The binder covers a mostly helical patch of the target, where exposed hydrophobic and aromatic side chains lie between a small loop and a group of arginines. The target is a reverse transcriptase zinc-binding domain-containing protein from Gymnopus androsaceus JB14, possibly just one domain of it, and the partner is a 75-residue minibinder with three helices. All the structures and binding effects here, however plausible, are computed rather than measured.

Target sequence: MGKRQTSLIVQLRSGHISLNLHLHRIHKSDTPHCPHCSLQGRRIPESVKHFILECPAYNVERFWLRGKVGRDANSLKALLAKEKMMKALVAYVDRTKRLRNIFGDAPPN

Starting binder: QSRMMRKMYKMMKRKMREEGGEDVDLDDDEFGDDEEDVEAFFYKYAYKYSKYFNKYANILFDAVDRKRARRRARQ

Each round makes one or more replacements in the running best, initially the starting binder, and is judged against it.

What does Ser2Ile/Asp65Arg/Arg68Gln do? In the binder, Ser2 grazes the target's Trp64, Asp65 forms a salt bridge with its Arg66, and Arg68 brushes its Gly67.

The variant is predicted to bind far worse, with no reliable placement on the target. Putting a positive charge opposite Arg66 probably turns attraction into repulsion, though the other replacements may contribute.

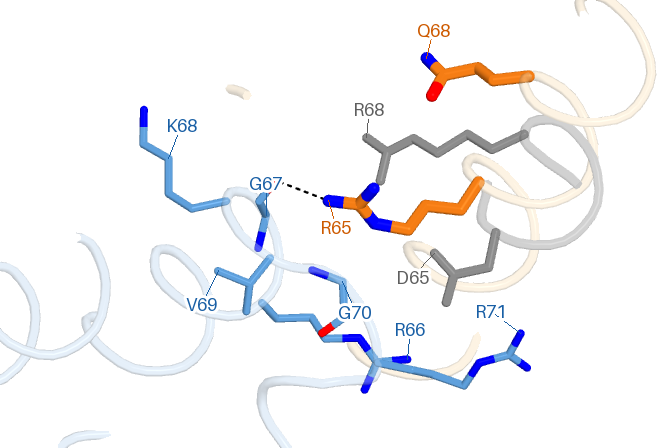
Asp65Arg and Arg68Gln near the target's Arg66, Gly67 and Arg71, with old side chains gray, new ones orange and target residues blue. The close-ups each come from a single predicted structure, whose polar contacts are dashed; the text counts only contacts that most of the models share.

How does Ser50Pro/Asp62Asn fare? Both sit in the binder's third helix, where Ser50 rests on the target's Pro56 and hydrogen-bonds to Asn59, while Asp62 pairs with Arg66 and Arg71.

It is a much poorer predicted binder, and its position becomes uncertain. Proline lacks serine's hydroxyl and asparagine lacks aspartate's charge, so either could be responsible.

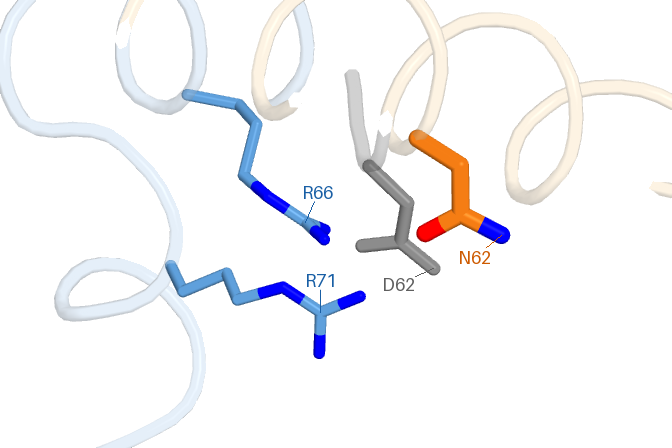
Asp62Asn beside the target's Arg66 and Arg71.

What about Gly20Gln, at a position in the binder's first helix with no steady target contact?

Predicted binding is about the same, and the running best stands. Glutamine makes no lasting contact either, which probably explains the indifference.

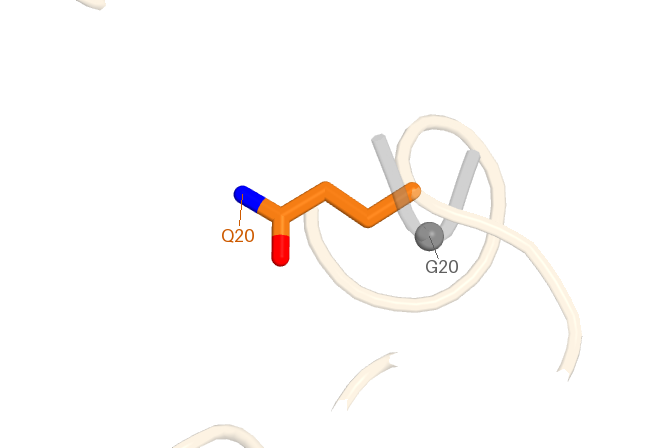
Gly20Gln, with no target residue close enough to draw.

Where does Phe42Asn/Tyr47Trp/Phe61Tyr land? Phe42 touches the target's Val60, and Phe61 lies against Phe63, Arg66 and Gly67. Tyr47 nestles among the target's His36, Cys37, Gln40, Arg42, Pro56 and Ala57, hydrogen-bonding to the Cys37 backbone.

This combination comes out behind in the prediction. Asn42 and Tyr61 keep their predecessors' partners, but Trp47 loses the hydrogen bond and the touch on Arg42, and the binder's Gln1 loses its bond to the Trp64 backbone and its contact with Gly67. The missing tyrosine hydroxyl may matter, although no replacement is isolated.

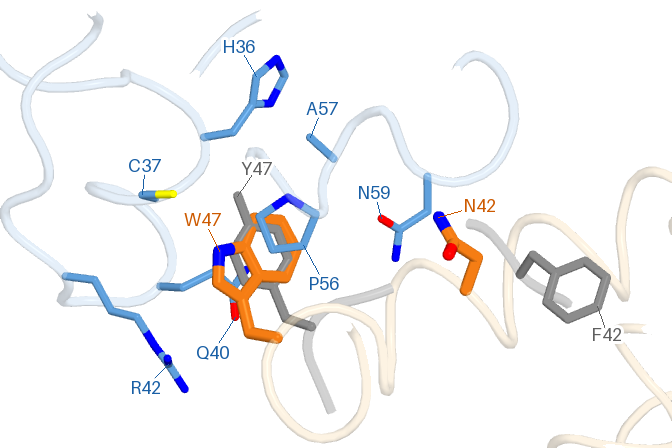
Tyr47Trp and Phe42Asn, with target residues including His36, Cys37, Gln40 and Pro56.

What happens with Ser50Pro alone, at the serine that meets the target's Pro56 and Asn59?

It falls far behind in the prediction and yields no dependable complex. This replacement could therefore account for the second round by itself. Proline probably both removes the bond to Asn59 and constrains the backbone at the interface.

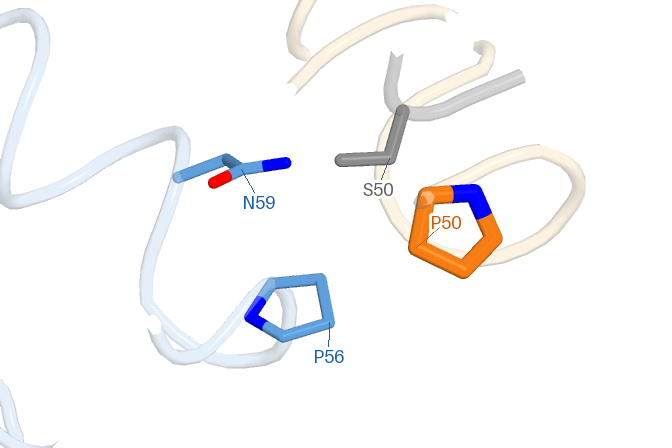
Ser50Pro next to the target's Pro56 and Asn59.

How does Met11Phe/Ala46Gly compare? Met11, in the first helix, has no steady target contact, and Ala46, in the second, only skims the target's Pro56 and Asn59.

The pair gives a better predicted binder and becomes the running best. Phe11 stays clear of the target and Gly46 just grazes Asn59, while the binder's Gln1 loses its bond to Trp64 and contact with Gly67, and its Glu39 leaves Val60. These contacts do not explain the gain, and neither replacement can claim it alone.

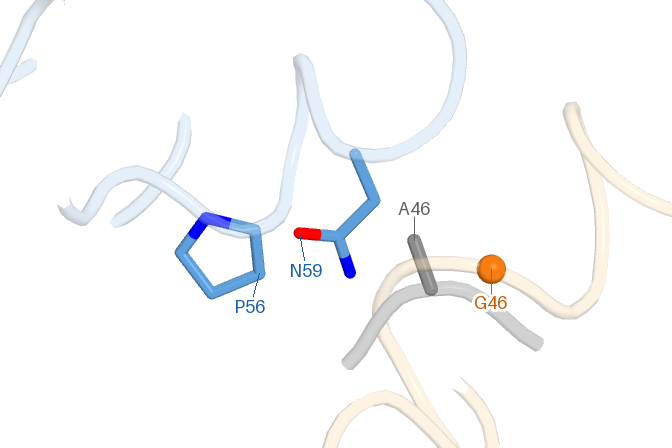
Ala46Gly near the target's Pro56 and Asn59.

What follows from Met5Asp/Asp65Glu? Met5 lies on the target's Val60 and Phe63, and Asp65 pairs with Arg66.

Binding is predicted to be far worse, with no trustworthy arrangement of the two chains. Glutamate preserves the charge, so the likelier culprit is Asp5, which would press a carboxylate against hydrophobic side chains.

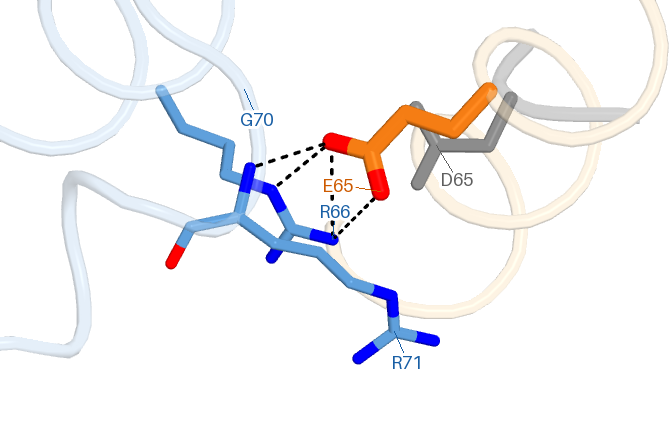
Asp65Glu with the target's Arg66, Gly70 and Arg71.

And Tyr47Leu/Phe53His? Tyr47 now contacts the target's Cys37, Gln40, Pro56 and Ala57, while Phe53, in the third helix, covers Asn59, Val60 and Phe63.

The result is a far poorer predicted binder that cannot be placed with confidence. Leucine has less reach than tyrosine and histidine is more polar than phenylalanine, so both sites may lose packing.

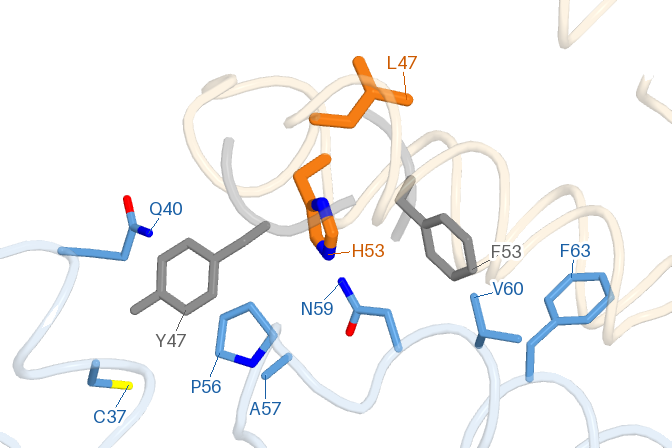
Tyr47Leu and Phe53His laid onto the earlier design's pose, near the target's Gln40, Pro56, Val60 and Phe63.

What does Tyr47Ile do by itself to the site bordered by the target's Cys37, Gln40, Pro56 and Ala57?

It is predicted to bind worse. Of those partners Ile47 keeps only Ala57, and a backbone hydrogen bond gained between the binder's Gly46 and the target's Asn59 does not compensate. A short, branched side chain seems unable to span this site.

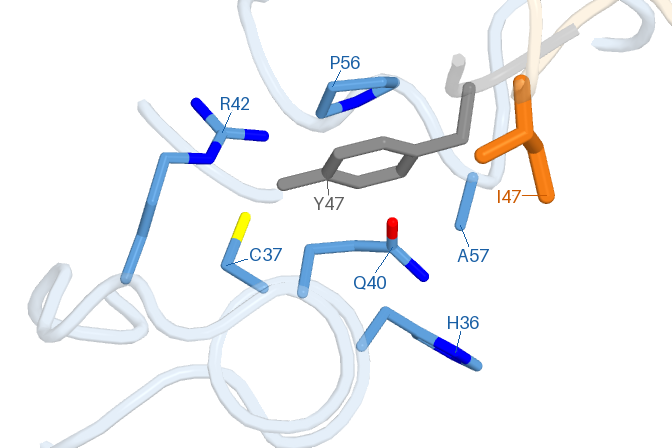
Tyr47Ile with the target's His36, Cys37, Gln40, Pro56 and Ala57.

How does Glu19Phe/Phe61Met/Asp65Glu turn out? Glu19 has no steady target contact, Phe61 sits against the target's Phe63, Arg66 and Gly67, and Asp65 bridges to Arg66.

The prediction puts it far behind, without a settled binding position. Flexible methionine may be a poor substitute for a flat ring, but Asp65Glu also appears in the seventh round and cannot be cleared.

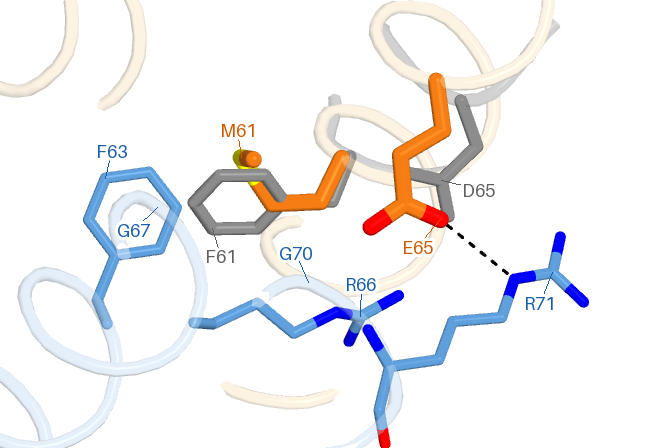
Phe61Met and Asp65Glu near the target's Phe63, Arg66 and Arg71.

What comes of Phe42Leu, where the second helix leans on the target's Val60?

Leucine comes out ahead in the prediction and joins the running best. It only grazes Val60, but the binder's Tyr43 gains contact with Val60 and Glu61, and Met5 with Trp64, while Tyr47 lets go of Cys37. The smaller side chain may let its neighbours settle closer to the target helix.

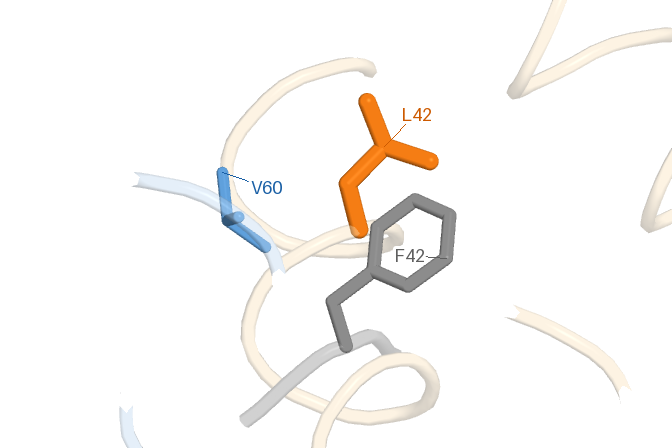
Phe42Leu beside the target's Val60.

What does Gly20Gln do in this new setting, where Gly20 still has no steady target contact?

Again the prediction is essentially level, and the replacement is not kept. Gln20 finds no regular partner, apparently being too far from the interface.

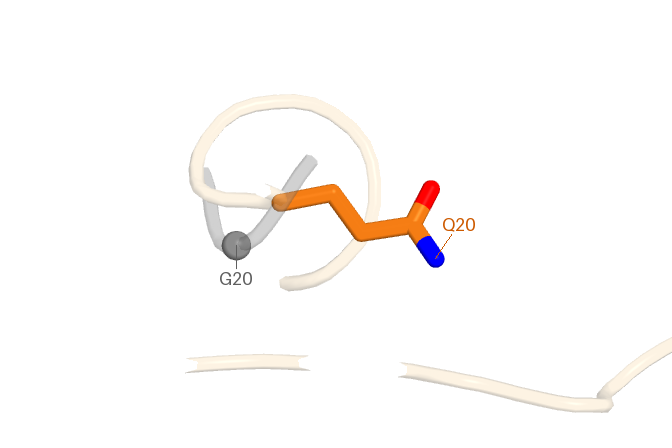
Gly20Gln, with no target residue near enough to be shown.

How about Glu19Trp/Gly20Gln/Asp65Tyr? The first two positions make no steady target contact, whereas Asp65 now forms salt bridges with both Arg66 and Arg71.

Predicted binding is about unchanged, so the running best stays, but the binder shifts. Trp19 meets the target's Phe63 and Trp64, Gln20 hydrogen-bonds to the Gly67 backbone, and Tyr65 has no steady partner. The binder's Phe11, Met12 and Met16 take over from Met4 and Met5 on Val60 and Phe63. New packing plausibly offsets the lost salt bridges.

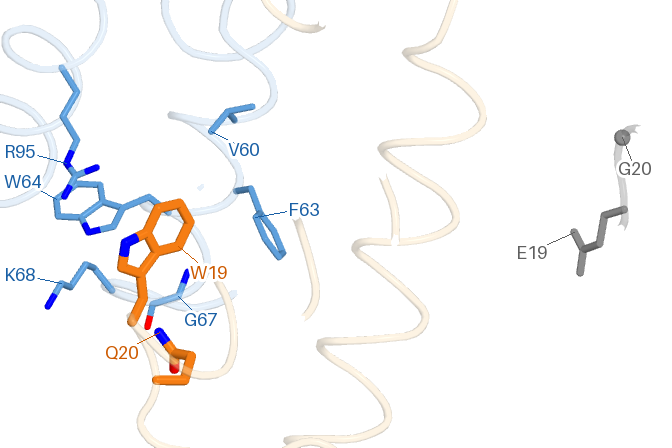
Glu19Trp and Gly20Gln with the old binder laid onto the new pose, near the target's Phe63, Trp64 and Gly67.

What is the effect of Met8Tyr/Phe53Leu/Leu60Trp? Met8 touches the target's Phe63, Phe53 spans Asn59, Val60 and Phe63, and Leu60 has no steady target contact.

This is a much poorer predicted binder. Tyr8 still meets Phe63 and Trp60 stays off the target, but Leu53 merely brushes Asn59. The binder's Tyr43, Gly46 and Tyr47 also lose their holds on Glu61, Asn59 and Ala57, respectively. Removing the central ring at 53 is a likely cause, though it is not tested alone.

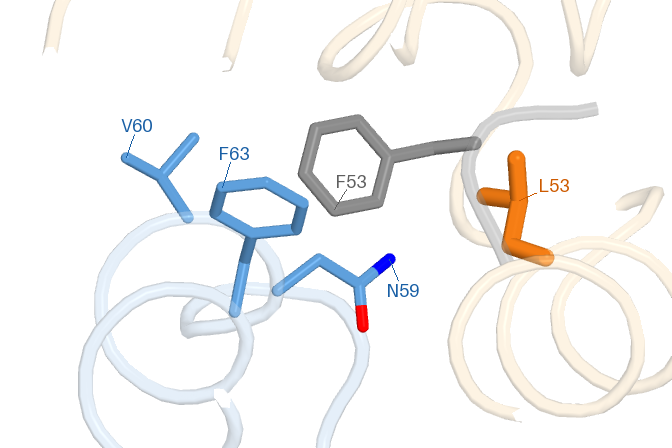
Phe53Leu with the target's Asn59, Val60 and Phe63.

How does Phe61Arg fare at the ring that rests on the target's Phe63, Arg66 and Gly67?

It is predicted to bind far worse, and no convincing complex emerges. Arginine probably gives up aromatic packing while bringing a positive charge close to Arg66.

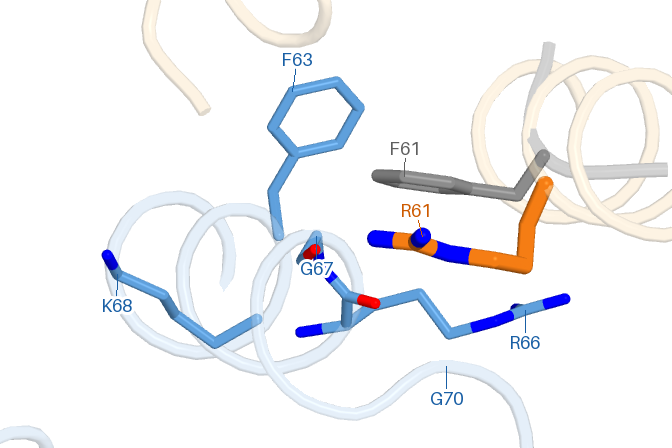
Phe61Arg laid onto the earlier design's pose, beside the target's Phe63, Arg66 and Gly67.

Where does Met8Tyr/Tyr43Met/Phe61Tyr leave the design? Met8 and Phe61 both touch the target's Phe63, Phe61 also meets Arg66 and Gly67, and Tyr43 lies across Val60 and Glu61.

The design ends up far behind in the prediction, its placement unresolved. Tyr8 and Tyr61 each keep their contacts in an earlier round, which casts some suspicion on the loss of Tyr43's ring, but both those variants also trail, so the blame remains open.

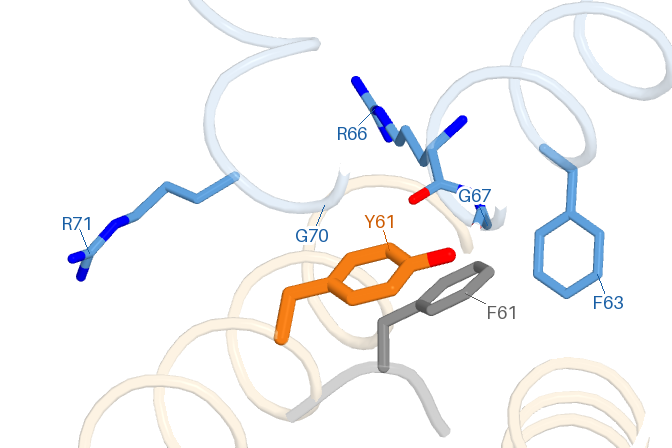
Phe61Tyr near the target's Phe63, Arg66 and Gly67.

What does Gln1Leu/Met5Lys/Leu42Phe bring? Gln1 touches the target's Trp64, Met5 covers Val60, Phe63 and Trp64, and Leu42 grazes Val60.

It makes a far poorer predicted binder with no well-defined position. Restoring Phe42 undoes an earlier gain, yet designs carrying it still dock. Lys5 is the stronger suspect, since like Asp5 it puts a charge against the hydrophobic patch.

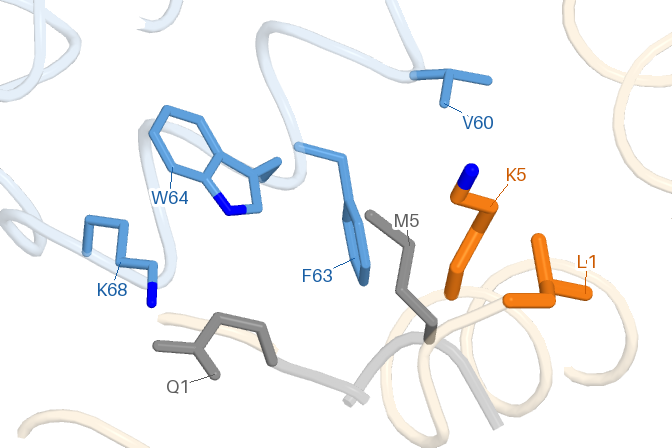
Met5Lys and Gln1Leu by the target's Val60, Phe63 and Trp64.

How does Ser50Pro/Phe61Tyr perform? Ser50 hydrogen-bonds to the target's Asn59, and Phe61 lies against Phe63, Arg66 and Gly67.

Predicted binding is far worse, and the binder moves to a different surface. Pro50 just touches the target's Arg13, while Tyr61 meets Val10 and His16. Given the fifth round, proline is probably enough to dislodge it.

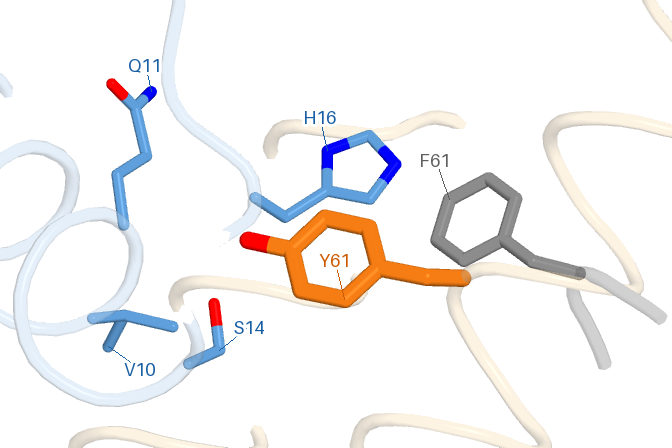
Phe61Tyr with the old binder laid onto the new pose, near the target's Val10, Gln11, Ser14 and His16.

What about Asn54Trp/Phe61Trp/Arg68Asn, all in the third helix? Asn54 skims the target's Asn59, Phe61 contacts Phe63, Arg66 and Gly67, and Arg68 brushes Gly67 and Gly70.

This variant is predicted to bind better and becomes the running best. Trp54 hydrogen-bonds to Asn59 and lies against it, Arg62 and Phe63. Trp61 keeps the old ring's partners and adds a bond to the Phe63 backbone, while Asn68 makes no steady contact. Elsewhere the binder's Tyr43 gains a bond to Glu61 and Ser50 touches Pro56, although Met5, Phe53 and Asp65 lose some packing. Tryptophan's broad ring and hydrogen-bond donor plausibly suit both sites, but the credit cannot be divided.

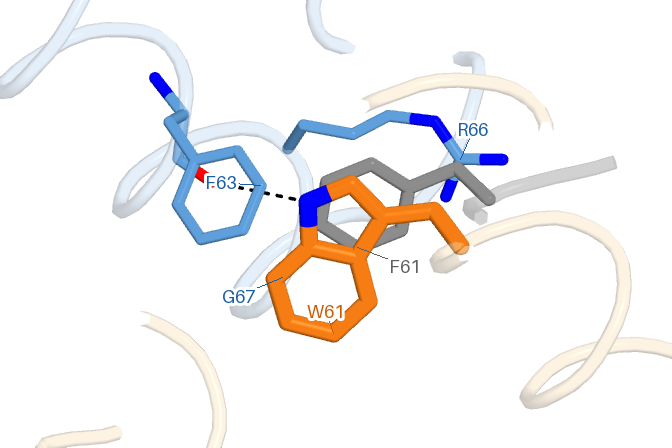
Phe61Trp against the target's Phe63, Arg66 and Gly67.

That design is the overall best, a far better predicted binder than the start, with a confidently modelled interface. It carries Met11Phe/Phe42Leu/Ala46Gly/Asn54Trp/Phe61Trp/Arg68Asn.

Final binder: QSRMMRKMYKFMKRKMREEGGEDVDLDDDEFGDDEEDVEAFLYKYGYKYSKYFWKYANILWDAVDRKNARRRARQ

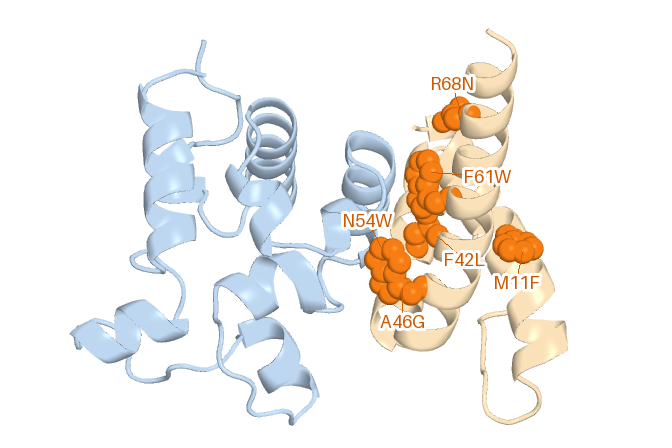
The final complex, with the target pale blue, the binder pale orange and side chains that differ from the start as orange spheres.

The predictions favor a binder that wraps the target's Val60 and Phe63 in nonpolar side chains: methionines at binder positions 4, 5 and 8, tyrosine at 43, phenylalanine at 53, and tryptophans at 54 and 61, which also supply hydrogen bonds. Tyr47 provides the reach toward the target's His36, Gln40, Pro56 and Ala57. Ser50 and the Gly46 backbone bond to Asn59, and leucine is preferred to phenylalanine at 42. Aspartates at 62 and 65 complement the target's Arg66 and Arg71, although a shifted binder manages without Asp65.

Replacements tested alone argue against proline at 50, arginine at 61 and isoleucine at 47. Combined replacements suggest, less firmly, also avoiding either charge at 5, a positive charge at 65 and smaller side chains at 53.